Interviewer: What part of the target does this binder cover?

Designer: A largely hydrophobic surface formed by helices and an extended loop. The target is a ParM domain-containing plasmid segregation protein from Methylobacter, and the partner is an 84-residue minibinder. All structures and effects here come from computation, not from experiment.

Interviewer: The target sequence is: MDELELLFSQDHAIDIGGETVDVSPVRLGELARLAKLFKGAVIEVKGTPTEIATKLLTSGEADRIIAALSVAARQDQAFIEALELDDAVRLLAAVIESNADMIKKKLMPAISQITAALSAGASASPD

The starting binder is: SDDEDLAFFLLQLFALVLSKYNPDIEDIEVREVRDEDGEETIFELSFSYKGNEYSVRFDAEELAELDFGAFFDRVKEKILEALQ

This is the structural model for those sequences.
Amino acid sequence: MDELELLFSQDHAIDIGGETVDVSPVRLGELARLAKLFKGAVIEVKGTPTEIATKLLTSGEADRIIAALSVAARQDQAFIEALELDDAVRLLAAVIESNADMIKKKLMPAISQITAALSAGASASPD
Amino acid sequence: SDDEDLAFFLLQLFALVLSKYNPDIEDIEVREVRDEDGEETIFELSFSYKGNEYSVRFDAEELAELDFGAFFDRVKEKILEALQ
Repeated sequence: MDELELLFSQDHAIDIGGETVDVSPVRLGELARLAKLFKGAVIEVKGTPTEIATKLLTSGEADRIIAALSVAARQDQAFIEALELDDAVRLLAAVIESNADMIKKKLMPAISQITAALSAGASASPD
Repeated sequence: SDDEDLAFFLLQLFALVLSKYNPDIEDIEVREVRDEDGEETIFELSFSYKGNEYSVRFDAEELAELDFGAFFDRVKEKILEALQ
């Protein structure tokens, strides 16, 4: 409870624009809303969270990213739109980092098994 | 459908993470293979690894019915099967 929150406290809240914003990993309903927002979109996700956030917010997809940020940071879209660019980048980077950590935890058992299988196949080749 | 859109999104995320942790994977891509009606949807995950090409197909409706744990386990199982 509190001990678990302490382990992840830096990933759950951030002070932006005079508000304490909840950046906890998305819930199932929020994920469904995000999937709908990104239907048909191609998003490149290379780089640090700050680099990715900067690219997304300065891209031709900024309106989509503002809507996604409203969902993932649990804030009215007007609040997101009023942020200075630096603050919007900080917020989006925090959202990316928090959700990437959660996704990593859910995916790592599966990814590790695939990684091991890929390595075993390569090792089995004669040389 | 909304559930299939979520499944596609999750499969894209899986592909991105898989590629991140396996740098020798090249050309990883998730595609929707649809008929003209758009009523039967197949998701295809493809990639190259050290000169070998792999392609894995998923029934979009089947994936859309799984919860998160079962979803990622099913994706893993299909990929492991293709690697045999």

How do they fit together?

Designer: The binder's first helix runs from the target's L31, A35 and F38 across to L107, I111 and I114, and its third helix also meets I114. Each mutant is compared with the baseline, the best design so far.

Interviewer: If we make L6K/F14L/L83M in the binder, do we lose affinity?

Designer: Yes, predicted affinity falls. Originally, L6 rests against the target's L31 and A35, F14 against L107, A110, I111 and I114, and L83 against L118. The mutant cannot be placed reliably, so its contacts are unknown. A charge on a hydrophobic patch and a smaller side chain at 14 are both plausible causes.

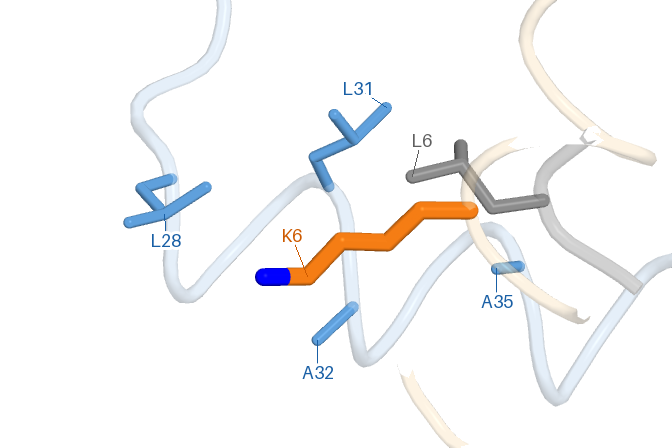
L6K near the target's L28, L31, A32 and A35, with the old side chain gray, the new one orange and target residues blue. In every panel, a dashed line is a polar contact in that particular model; a bond that most other predictions lack is treated as absent in the text.

Interviewer: So if I introduce K20M/E29I/K76G, does binding go down?

Designer: No, it is predicted to go up. Neither K20 nor E29 has a steady partner, whereas M20 reaches the target's P49 and I29 lies against its E44. G76 gives up most of the lysine's contact with the target's A110, Q113 and I114. New nonpolar contact and the removal of an acid near E44 may help, but no replacement can take sole credit. All three enter the baseline.

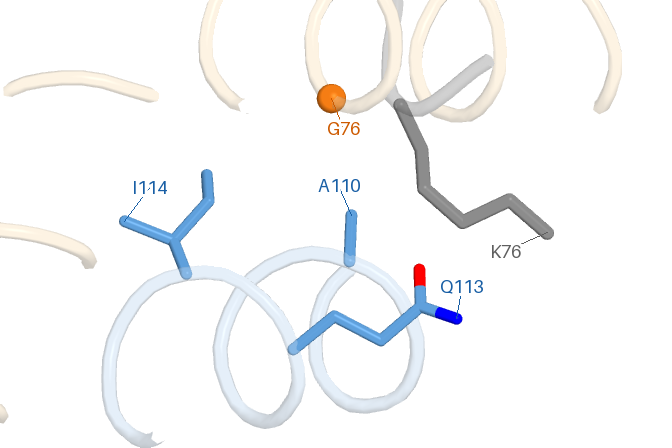
K76G beside the target's A110, Q113 and I114.

Interviewer: Does I29R reduce binding to the target?

Designer: Yes, it reduces predicted binding. Arginine might seem a natural partner for the target's E44, but it only grazes the residue that isoleucine lies against, and forms no salt bridge. The binder's L16 also loses the target's V45. Close nonpolar contact seems more useful here than opposite charge.

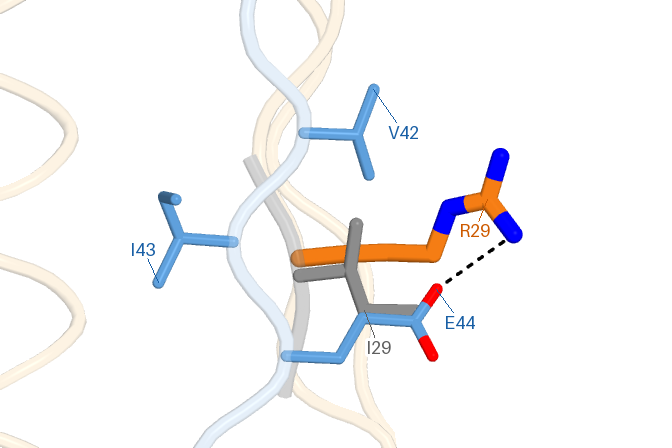
I29R beside the target's V42, I43 and E44.

Interviewer: If we make I79Y, do we lose affinity?

Designer: Yes, the predicted loss is large. Both side chains, in the third helix, meet the target's I114, and the mutant even adds contacts elsewhere, so the contacts don't explain it. Perhaps the bulky, polar-tipped ring fits this hydrophobic spot poorly.

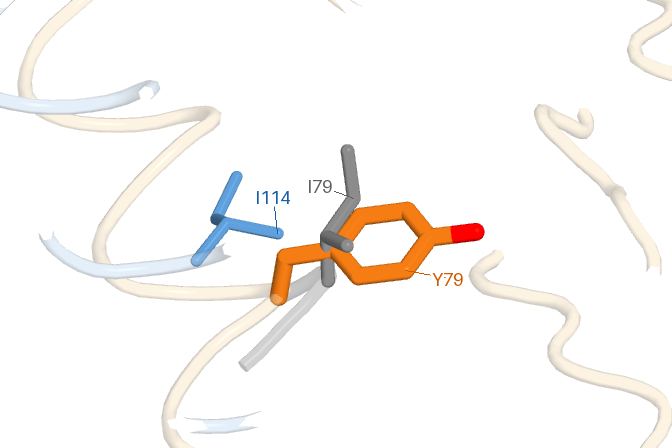
I79Y next to the target's I114.

Interviewer: And if I introduce L6M/Q12R/L13F, does binding go down?

Designer: Yes, it drops sharply in the prediction. M6 keeps the target's L31 and trades A35 for L28 and A32. R12 hydrogen-bonds to the backbone of F38 and A41, which glutamine only skims, and F13 adds N99 and A100 to its contact with I103. Meanwhile, the binder's F14 loses the target's A110 and V17 loses L107. The larger side chains may shift the first helix, though none can be singled out.

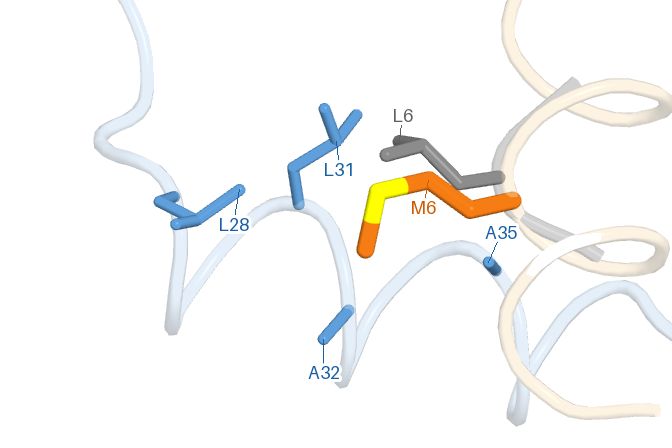
L6M among the target's L28, L31, A32 and A35.

Interviewer: Does F9N reduce binding?

Designer: Yes, predicted binding is far weaker. In the first helix, F9 nestles among the target's L31, L34, A35 and F38. Asparagine keeps only A35, with a hydrogen bond to its backbone. That bond apparently cannot replace a ring filling a hydrophobic pocket.

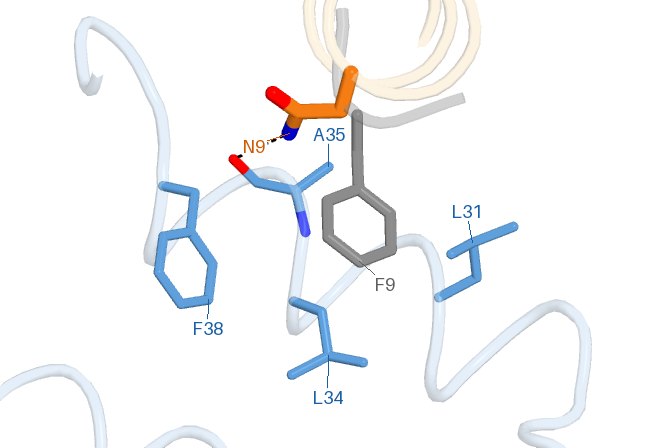
F9N among the target's L31, L34, A35 and F38.

Interviewer: If we make D5Y/Q12A/F14L, do we lose affinity?

Designer: Yes, a great deal, by prediction. Y5 keeps the aspartate's contacts with the target's A35 and K39 and hydrogen-bonds to K39, while A12 settles against I43. But L14 only brushes L107, where phenylalanine spans L107, A110, I111 and I114. F14L appears in both losing mutants that change this position, which makes it a suspect, although it is never tested alone.

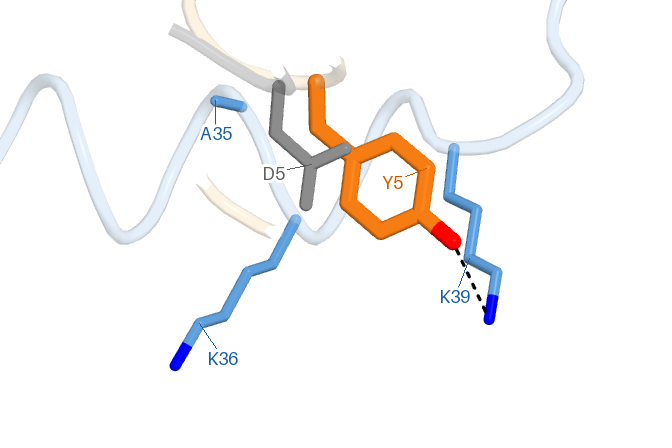
D5Y beside the target's A35, K36 and K39.

Interviewer: So if I introduce G76D, does binding go down?

Designer: Yes, it is expected to drop. Glycine scarcely reaches the target's A110 and I114, while aspartate contacts A110 and hydrogen-bonds to Q113. The cost of placing a charge beside a hydrophobic surface may outweigh that bond.

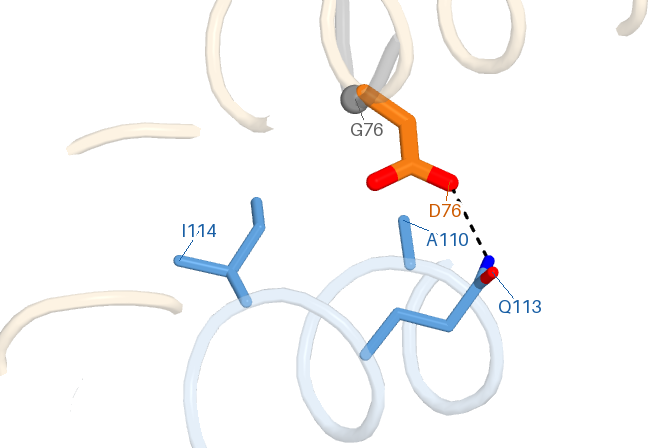
G76D beside the target's A110, Q113 and I114.

Interviewer: Does S19A/Y49H/F68V reduce binding?

Designer: Yes, in the model it does. A19 cannot make the serine's hydrogen bond to the backbone of the target's V45, and V68 loses the phenylalanine's contact with L31. H49, on the binder's second strand, still meets L118. Either lost contact could account for the decline.

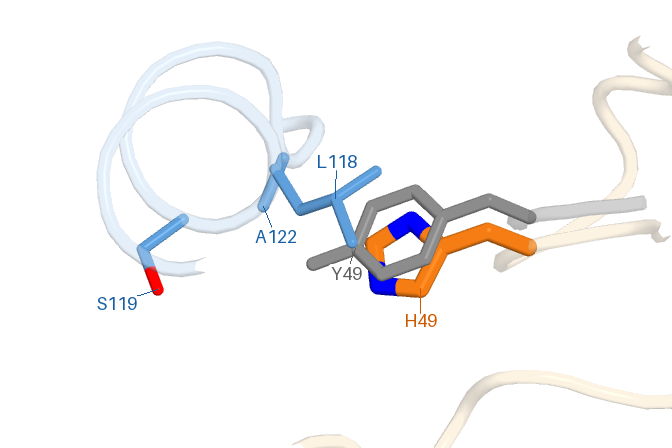
Y49H near the target's L118, S119 and A122.

Interviewer: If we make M20I, do we lose affinity?

Designer: Yes, computed affinity falls. Methionine reaches the target's P49, whereas isoleucine makes only glancing contact with G47, I52 and A100. The binder's L16 also loses the target's V45. Both side chains are hydrophobic, so methionine's length and flexibility are probably what suit this spot.

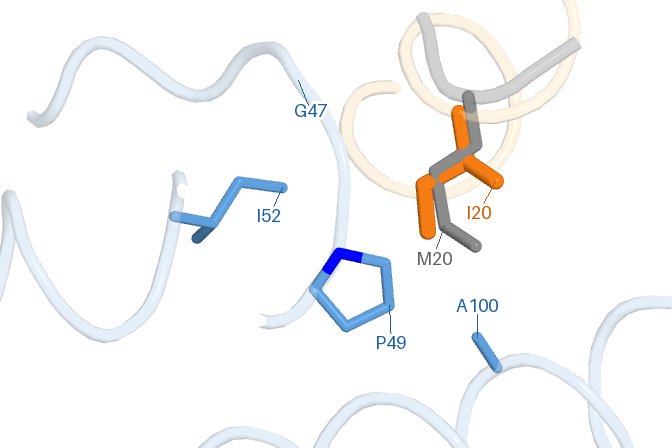
M20I among the target's G47, P49, I52 and A100.

Interviewer: And if I introduce I28L, does binding go down?

Designer: No, the prediction is that it goes up. In the loop before the binder's first strand, isoleucine leans on the target's V45. With leucine, the two backbones form a hydrogen bond. The binder's L16, V17 and S19 also gain contact with the target's I96, A100 and V45, respectively. Moving the branch farther from the backbone may let the chains align better. I28L joins the baseline.

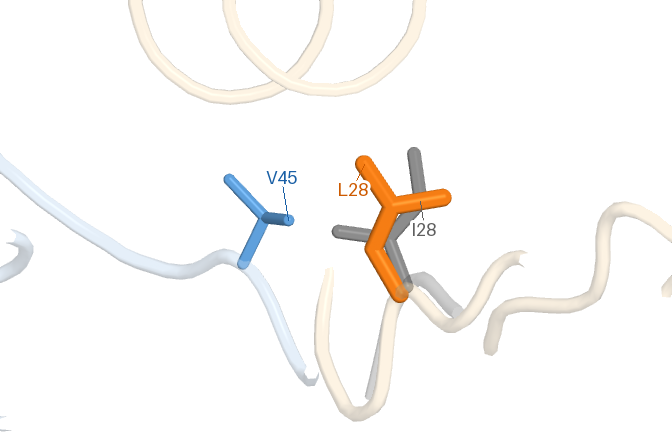
I28L next to the target's V45.

Interviewer: Does Y21N/I29E/G76P reduce binding?

Designer: Yes, it greatly reduces predicted binding. Y21 lies against the target's M108 and I111, and asparagine keeps I111 but trades M108 for a hydrogen bond to K104. E29 loses the contact with the target's E44, possibly through charge repulsion, and only skims V42. P76 reaches A110, but proline can distort a helix. Any of these could contribute.

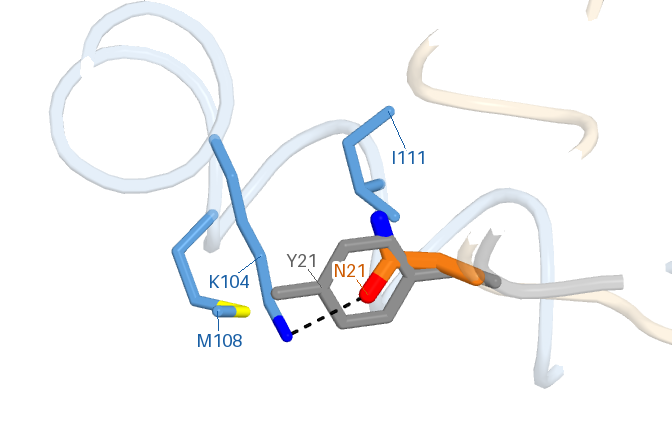
Y21N near the target's K104, M108 and I111.

Interviewer: If we make Q12F/A15S/L28F, do we lose affinity?

Designer: Yes, modelled affinity falls, and the contacts don't show clearly why. F12 covers the target's F38, I43 and V45, far more closely than glutamine does. S15, like alanine, hardly reaches V45, while F28 keeps the backbone bond to V45 and also presses against it. Two new rings around one valine might be too crowded.

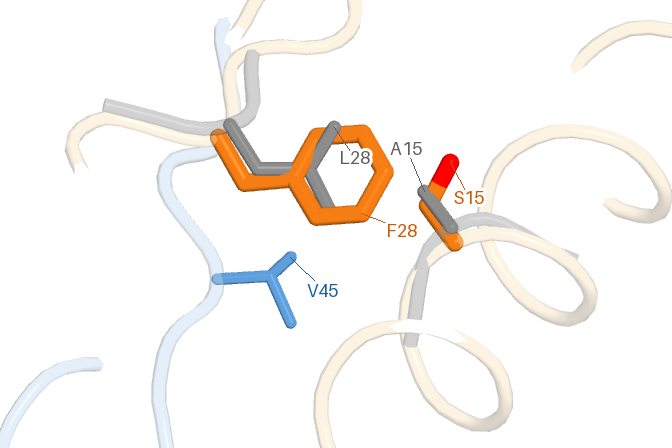
L28F and A15S around the target's V45.

Interviewer: So if I introduce F8Y/F9K/M20F, does binding go down?

Designer: Yes, the predicted drop is steep, and the binder sits differently. Position 8 loses the target's F38, G40 and A41. K9 leaves the pocket around L34 and F38 for A32, and F20 moves from P49 and A100 to I43 and V45. As with F9N, losing the ring at 9 is a likely cause, though here it isn't isolated.

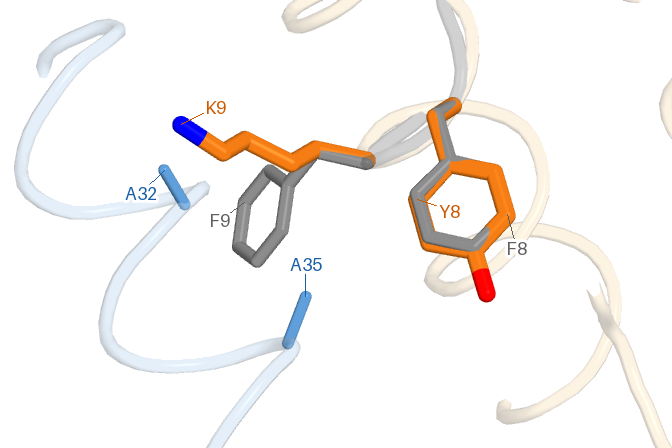
F9K and F8Y near the target's A32 and A35, with the old binder laid onto the new pose.

Interviewer: Does L13V/P23A/I29L reduce binding?

Designer: No, predicted binding holds about level. V13 still meets the target's I103, L29 still meets E44, and A23 keeps the hydrogen bond to K46, which comes from the binder's backbone. These replacements seem to preserve what matters, but with no clear gain the baseline stays.

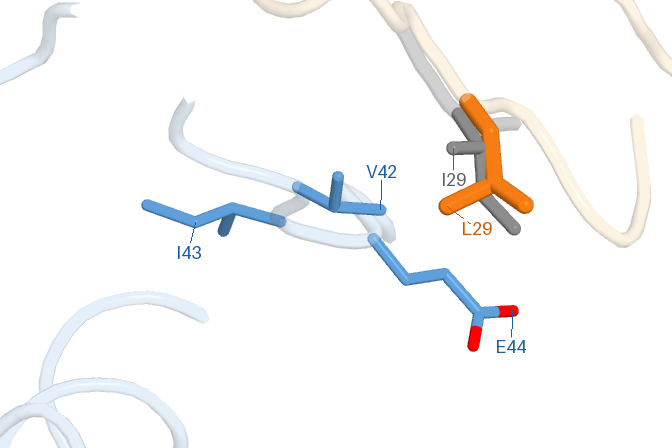
I29L beside the target's V42, I43 and E44.

Interviewer: If we make A15T/K50R/G76L, do we lose affinity?

Designer: Yes, expected affinity falls. T15 remains marginal to the target's V45, and R50 loses the lysine's faint contact with A122. L76 gains close contact with A110, Q113 and I114, but the binder's F14 loses A110 and L28 loses its backbone bond to V45. Added bulk at 15 or 76 may displace better interactions.

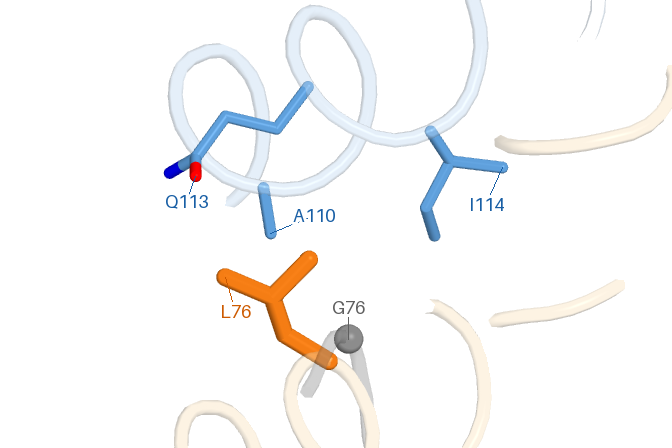
G76L beside the target's A110, Q113 and I114.

Interviewer: And if I introduce Q12I, does binding go down?

Designer: No, predicted binding goes up. Glutamine only skims the target's F38, A41 and I43, while isoleucine sits snugly against F38 and I43. The binder's V30 also gains a backbone hydrogen bond with I43. A compact hydrophobic side chain seems to suit this patch. Alanine and phenylalanine bring similar contacts in mutants that fare worse, but those carry other replacements too. Q12I is kept.

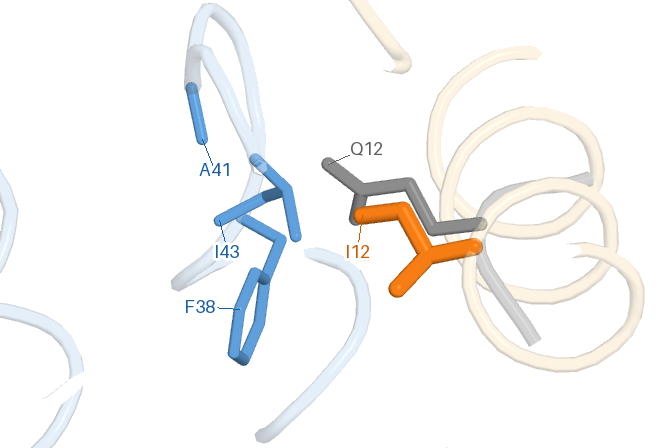
Q12I among the target's F38, A41 and I43.

Interviewer: Which design is best overall?

Designer: The one carrying Q12I/K20M/I28L/E29I/K76G. Its interface is modelled with confidence, and it is predicted to bind far better than the starting design.

Its sequence is: SDDEDLAFFLLILFALVLSMYNPDIEDLIVREVRDEDGEETIFELSFSYKGNEYSVRFDAEELAELDFGAFFDRVGEKILEALQ

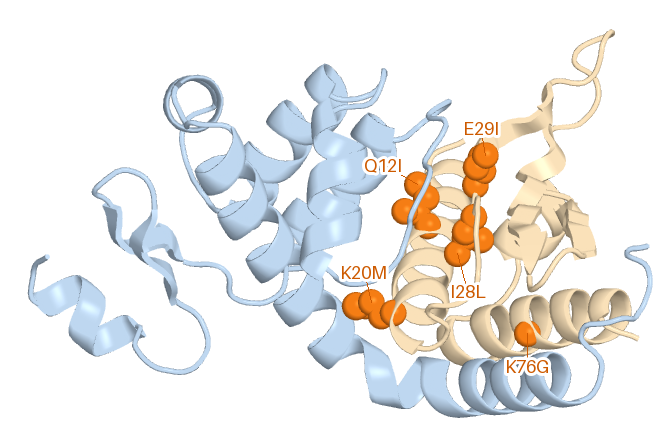
The whole final complex, with the target pale blue, the binder pale orange and the side chains that differ from the start as orange spheres.

Interviewer: What does this target want from a binder?

Designer: The predictions favor a well-fitted hydrophobic face on the first helix. That means an aromatic ring at 9 for the target's pocket around L34 and F38, isoleucine at 12 against F38 and I43, and a long, flexible methionine at 20 reaching P49. F14 and Y21, which cover the target's surface around I111, look worth keeping, though that evidence comes from combined replacements.

Along the target's loop, they favor backbone pairing from the binder's L28 and V30 to V45 and I43, with isoleucine or leucine at 29. In the third helix, they prefer isoleucine to tyrosine at 79, and no mutant with a larger residue at 76 improves on glycine.

They argue against polar side chains at 9, charges at 29 or 76, and bulk added simply to touch more of the target. An extra hydrogen bond does not appear to make up for lost hydrophobic fit.